# Side-chain replacements in a nanobody against a Deinococcus protein

The target is a predicted DNA-binding protein from Deinococcus.

Target sequence: MMTELPKLGTPARHALSELGITCLEDLTRFSRAQIGNLHGVGPRTMSLLQAALSARGLSFQTAEAQVNAAKAKKAERNKP

Starting nanobody: QVQLVESGGGLVQAGGSLRLSCAASGFSVSDNYMGWYRQAPGKQRELVAAIFSDGSTNYADFVKGRFTISRGNAKNTVYLQMNSLSVEDTAVYYCATLLPDPETGEYVLYWGQGTQVTVSS

All structures and outcomes described here are computed, and none has been measured experimentally.

(1) The first candidate combines D31Y, Y33R and L109Y, and its predicted binding is much weaker than that of the starting design. In the starting binder, D31 forms a salt bridge with target K73, Y33 lies against target L19 and F30 and hydrogen-bonds to the E18 backbone, and L109 contacts target E18 and L19. The candidate cannot be placed reliably, so its contacts are unknown. A charged arginine probably suits the nonpolar L19/F30 patch poorly.

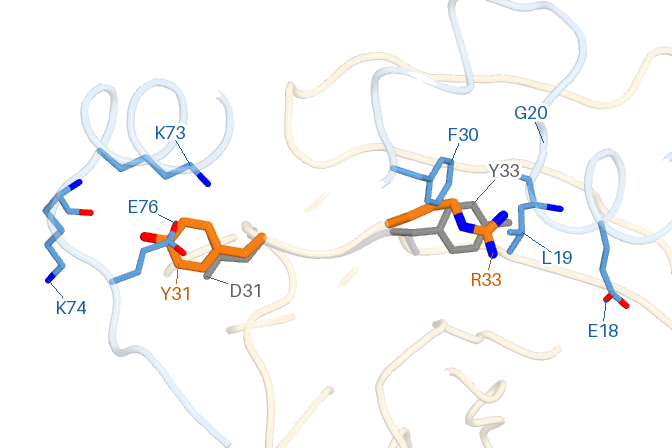
Y33R and D31Y overlaid on the earlier pose, with old side chains gray, new ones orange and target E18, L19, G20, F30, K73, K74 and E76 blue. Throughout, dashed lines are the polar contacts of just the one model drawn; the description keeps to bonds found in a majority of the models.

(2) Pairing D31L with S56D is expected to reduce affinity. No dependable pose emerges, but leucine cannot keep the salt bridge to target K73. Aspartate might seem a good partner for target R29, which hydrogen-bonds to binder S56, yet the pair shows no net benefit.

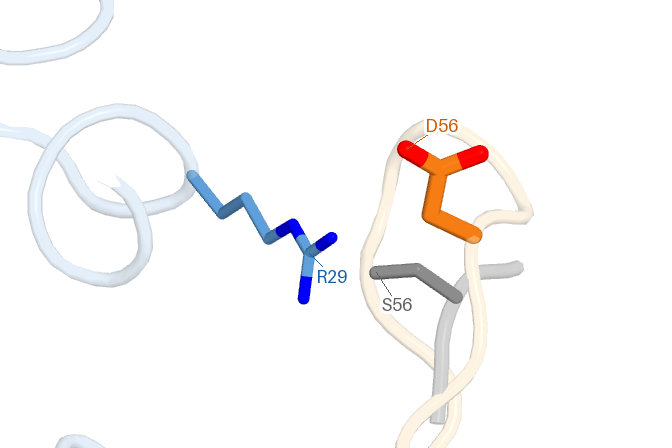
S56D beside target R29.

(3) With S56W and N58L, both in CDR2, the nanobody is predicted to bind worse. In the incumbent, the best design so far, S56 hydrogen-bonds to target R29, and N58 to target D26 and the G20 backbone. The new arrangement is uncertain, but a leucine side chain cannot form such bonds, and tryptophan may be too bulky here.

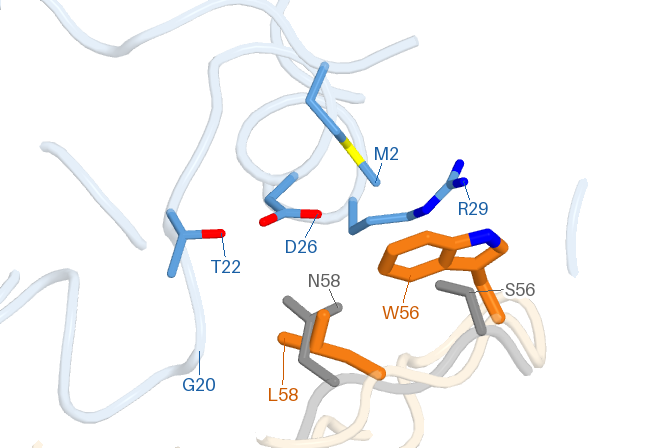
N58L and S56W with target M2, G20, T22, D26 and R29.

(4) Predicted binding is weaker for S56D together with Y107F. Binder Y107 originally rests on target A33 and Q34, and phenylalanine keeps its ring while dropping the hydroxyl. The candidate has no trustworthy pose. S56D, which alters a partner of target R29, is shared with candidate 2, but neither candidate isolates it.

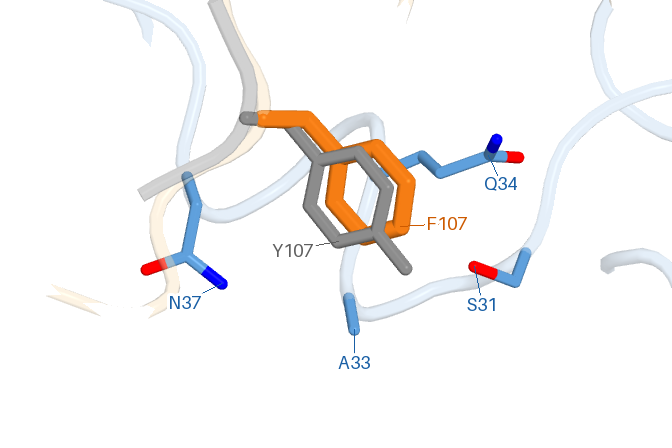
Y107F overlaid on the earlier pose, with target S31, A33, Q34 and N37.

(5) The combination of D31H, Y33I and F52Y is expected to reduce affinity. The original residues engage target K73, L19/F30 and R29/F30, respectively, and the new contacts are unresolved. Both binder rings that meet target F30 change, so a poorer fit around that residue is plausible.

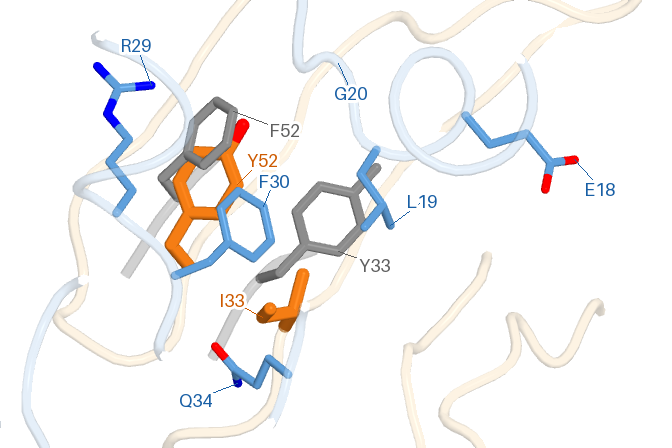
F52Y and Y33I with target E18, L19, G20, R29, F30 and Q34.

(6) A candidate carrying Y33D, N58D and E106Q is predicted to bind far worse, and the starting design remains the incumbent. No reliable pose is found. In the old one, binder D33 would bring a charge to the nonpolar patch, and binder D58 would face the like-charged target D26. Binder E106 only grazes target N37, making its replacement a less likely cause.

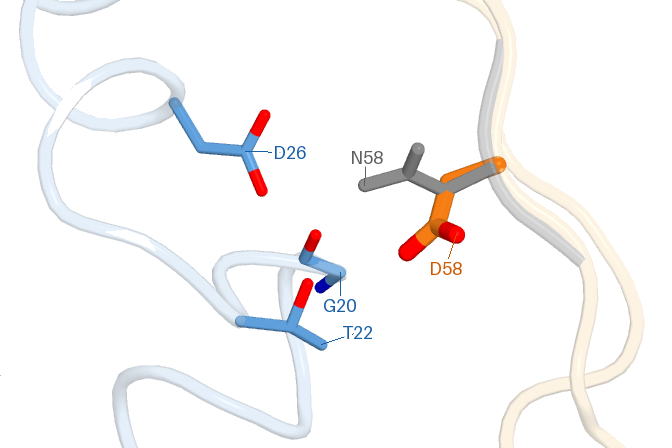
N58D overlaid on the earlier pose, with target G20, T22 and D26.

(7) The single replacement Y107T, in CDR3, is expected to enhance affinity, and this candidate becomes the incumbent. Where tyrosine lies on target A33 and Q34, threonine contacts Q34, N37 and L38 and hydrogen-bonds to the Q34 backbone. Its own backbone also bonds to that of target N37. The smaller residue may let the loop settle closer, although binder L98 loses contact with target L38.

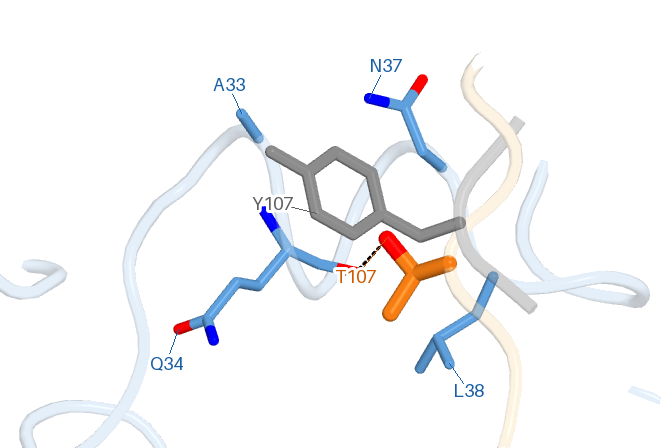
Y107T with target A33, Q34, N37 and L38.

(8) Y33S, made alone on the new incumbent, gives weaker predicted binding. Tyrosine covers target L19 and F30, whereas serine holds no lasting contact. The binder shifts, and CDR2 loses the D54 salt bridge to target R29, along with the hydrogen bonds from S53 and N58 to the target backbone at R29 and G20. The ring in CDR1 thus appears to help position the neighboring loop.

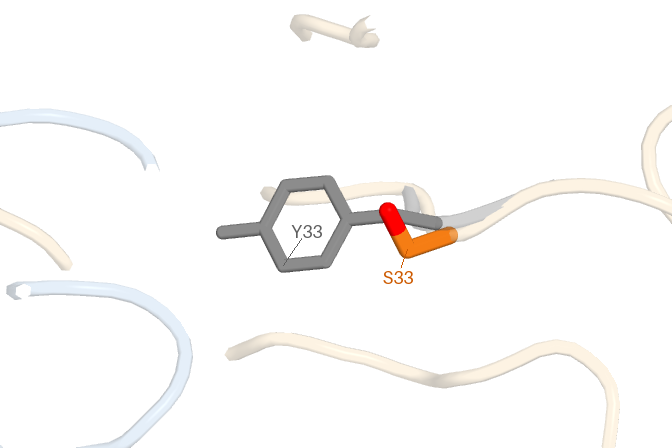
Y33S with the old binder overlaid on the new pose and no target residue near enough to draw.

(9) With Y33F and E106R, predicted binding is stronger, and both replacements are carried forward. Binder F33 covers target L19 and F30 as tyrosine does, suggesting that the hydroxyl is dispensable. Binder E106 rests against target H39, while R106 only brushes N37, L38 and H39. These contacts do not explain the gain, and neither replacement can be credited alone.

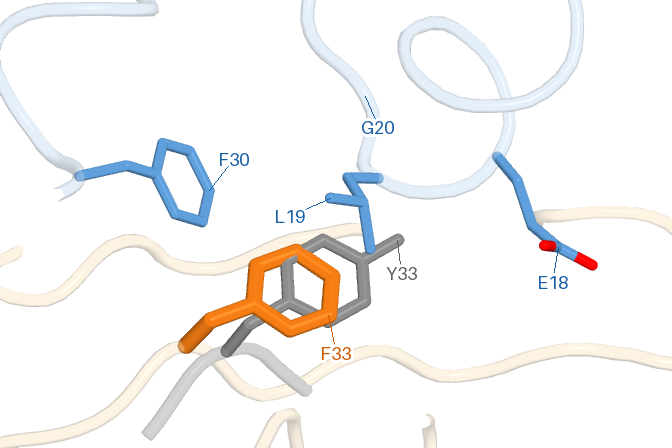
Y33F with target E18, L19, G20 and F30.

(10) D31Y leaves predicted binding about the same and is not kept. In the incumbent, D31 now lies against target A70 instead of pairing with K73, and tyrosine makes the same contact. The acidic side chain seems unnecessary in this background.

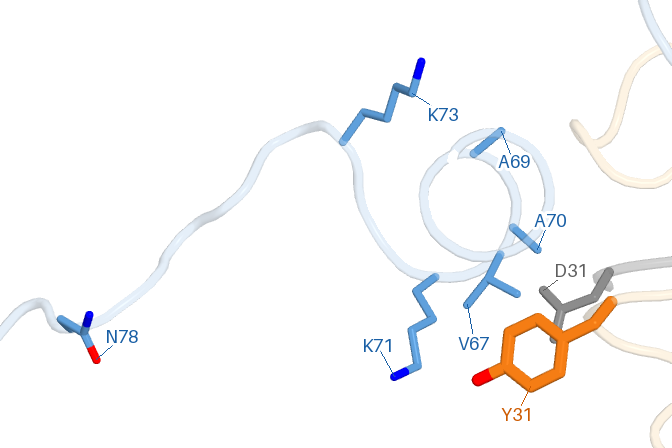
D31Y with target V67, A69, A70, K71, K73 and N78.

(11) S30D with D31N is expected to have little effect on affinity, so the incumbent stands. Binder residue 30 gives up its contact with target K73, and N31 only skims target A70. This part of CDR1 appears to contribute little.

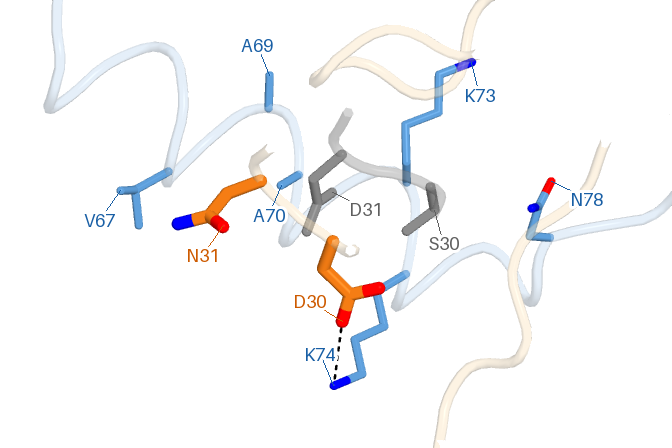
D31N and S30D with target V67, A69, A70, K73, K74 and N78.

(12) Combining N32H with the reversion T107Y leaves predicted binding essentially unchanged, and neither is adopted. Binder residue 32 has no persistent contact in either form. Y107 loses threonine's hydrogen bond to target Q34 and its contact with L38, but regains A33 and keeps the backbone bond to N37. Binder L98 again reaches target L38, so gains and losses may balance.

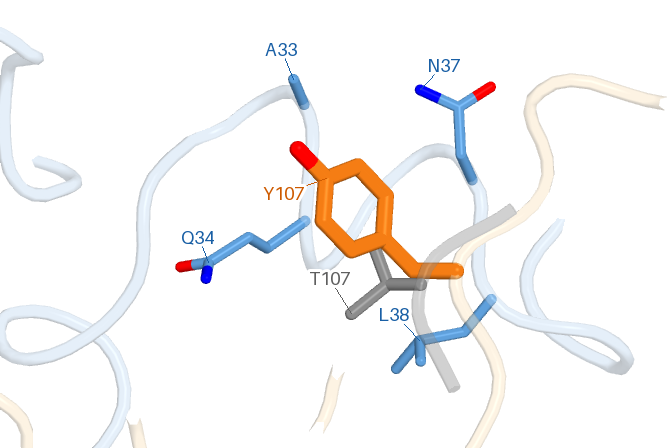
T107Y with target A33, Q34, N37 and L38.

(13) L98W and T107N together are expected to reduce affinity sharply. In the incumbent, L98 sits against target L19 and F30, and T107 fits against target Q34, N37 and L38. The candidate's placement is unreliable. Tryptophan may overfill a patch already shared with binder F33, although the asparagine could also be responsible.

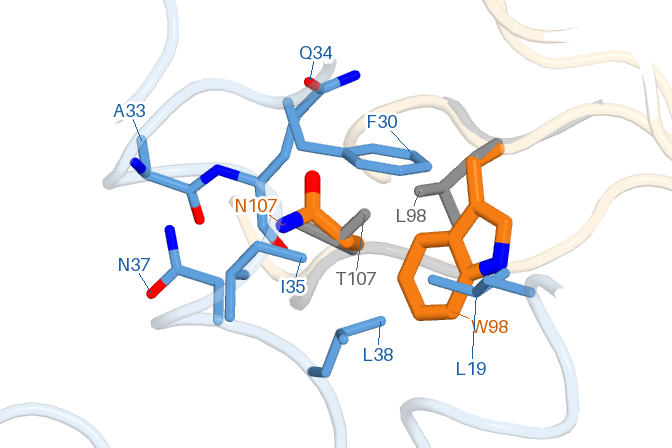
L98W and T107N overlaid on the earlier pose, with target L19, F30, A33, Q34, I35, N37 and L38.

(14) The candidate with S28D, F33M and N58Q is predicted to bind worse. Binder D28 gains a salt bridge to target K74, and M33 still covers target L19 and F30. Binder Q58 keeps the bond to the target G20 backbone but exchanges D26 for R29 as a partner. Meanwhile, target R29 loses its backbone hydrogen bond to binder S53 and its packing and salt bridge with binder D54. Disturbing this network probably outweighs the new charge pair.

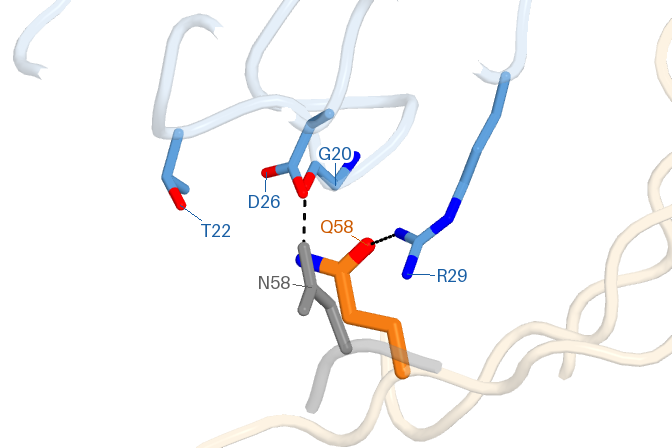
N58Q with target G20, T22, D26 and R29.

(15) S56G, L99G and T107Y give a candidate that is predicted to bind better, and all three enter the incumbent. Binder G56 gives up serine's hydrogen bond to target R29, and residue 99 has no stable target contact before or after. Y107 trades threonine's contacts for packing on target A33 and Q34, while retaining the backbone bond to N37. The pose shifts, and binder L98 gains target Q34. The glycines may let the loops reseat, but no single replacement is isolated.

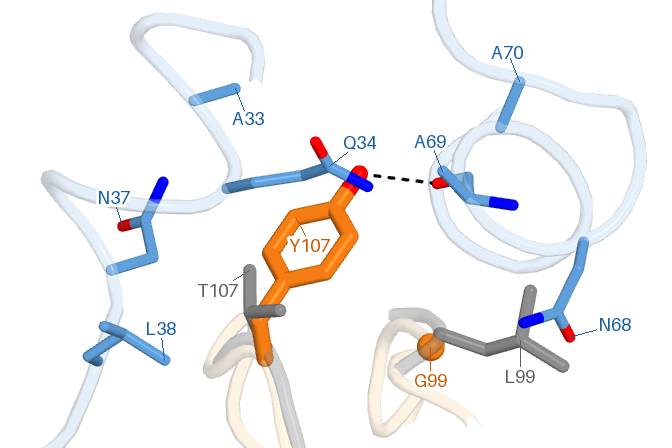
T107Y and L99G with the old binder overlaid on the new pose, showing target A33, Q34, N37, L38, N68, A69 and A70.

(16) Predicted binding is much weaker with D31N, F52I and D54N, and the incumbent is retained. Binder I52 keeps target R29 and F30 but loses G20, neutral N54 cannot form the salt bridge to target R29, and N31 loses only a marginal touch on target Q66. In the shifted pose, binder S53, N58 and L98 part from target Q61, D26 and F30, respectively. New contacts from binder T57, L98 and R106 to target R29, L38 and G36 apparently do not compensate. Since candidate 11 tolerates D31N, the CDR2 replacements are the likelier cause.

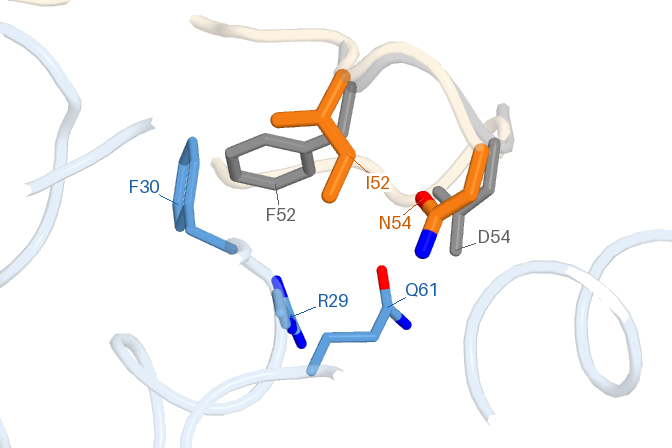
F52I and D54N with the old binder overlaid on the new pose, showing target R29, F30 and Q61.

The best design overall is candidate 15, which is predicted to bind far better than the start and has a confidently modelled interface. It carries Y33F, S56G, L99G and E106R, with position 107 back at tyrosine.

Final nanobody: QVQLVESGGGLVQAGGSLRLSCAASGFSVSDNFMGWYRQAPGKQRELVAAIFSDGGTNYADFVKGRFTISRGNAKNTVYLQMNSLSVEDTAVYYCATLGPDPETGRYVLYWGQGTQVTVSS

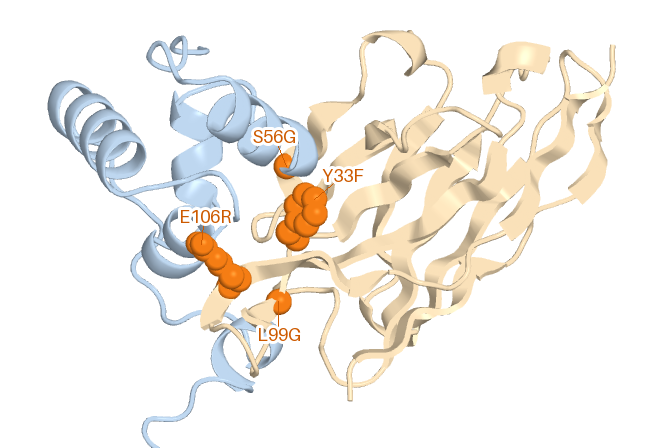
The final complex, with the target pale blue, the binder pale orange and side chains that differ from the start as orange spheres.

The predictions favor a binder that covers target L19 and F30 with nonpolar side chains: aromatic rings at 33 and 52, and leucines at 98 and 109. Polar contacts surround this core. Binder D54 pairs with target R29, S53 bonds to target Q61 and the R29 backbone, N58 to target D26 and the G20 backbone, and framework Y37 to the target E18 backbone. At binder 107, either threonine or tyrosine can lie on target Q34 and support the backbone bond to N37. Glycines at 56 and 99 and arginine at 106 are favored only as parts of combinations, while binder positions 30 to 32 appear tolerant.

The predictions argue most directly against shrinking binder residue 33 to serine, and every candidate lacking a ring there fares worse. With less certainty, because the replacements come in groups, they also disfavor a charge at 33, aspartate or tryptophan at 56, tryptophan at 98, and changes at 52, 54 or 58 that disturb the contacts around target D26 and R29.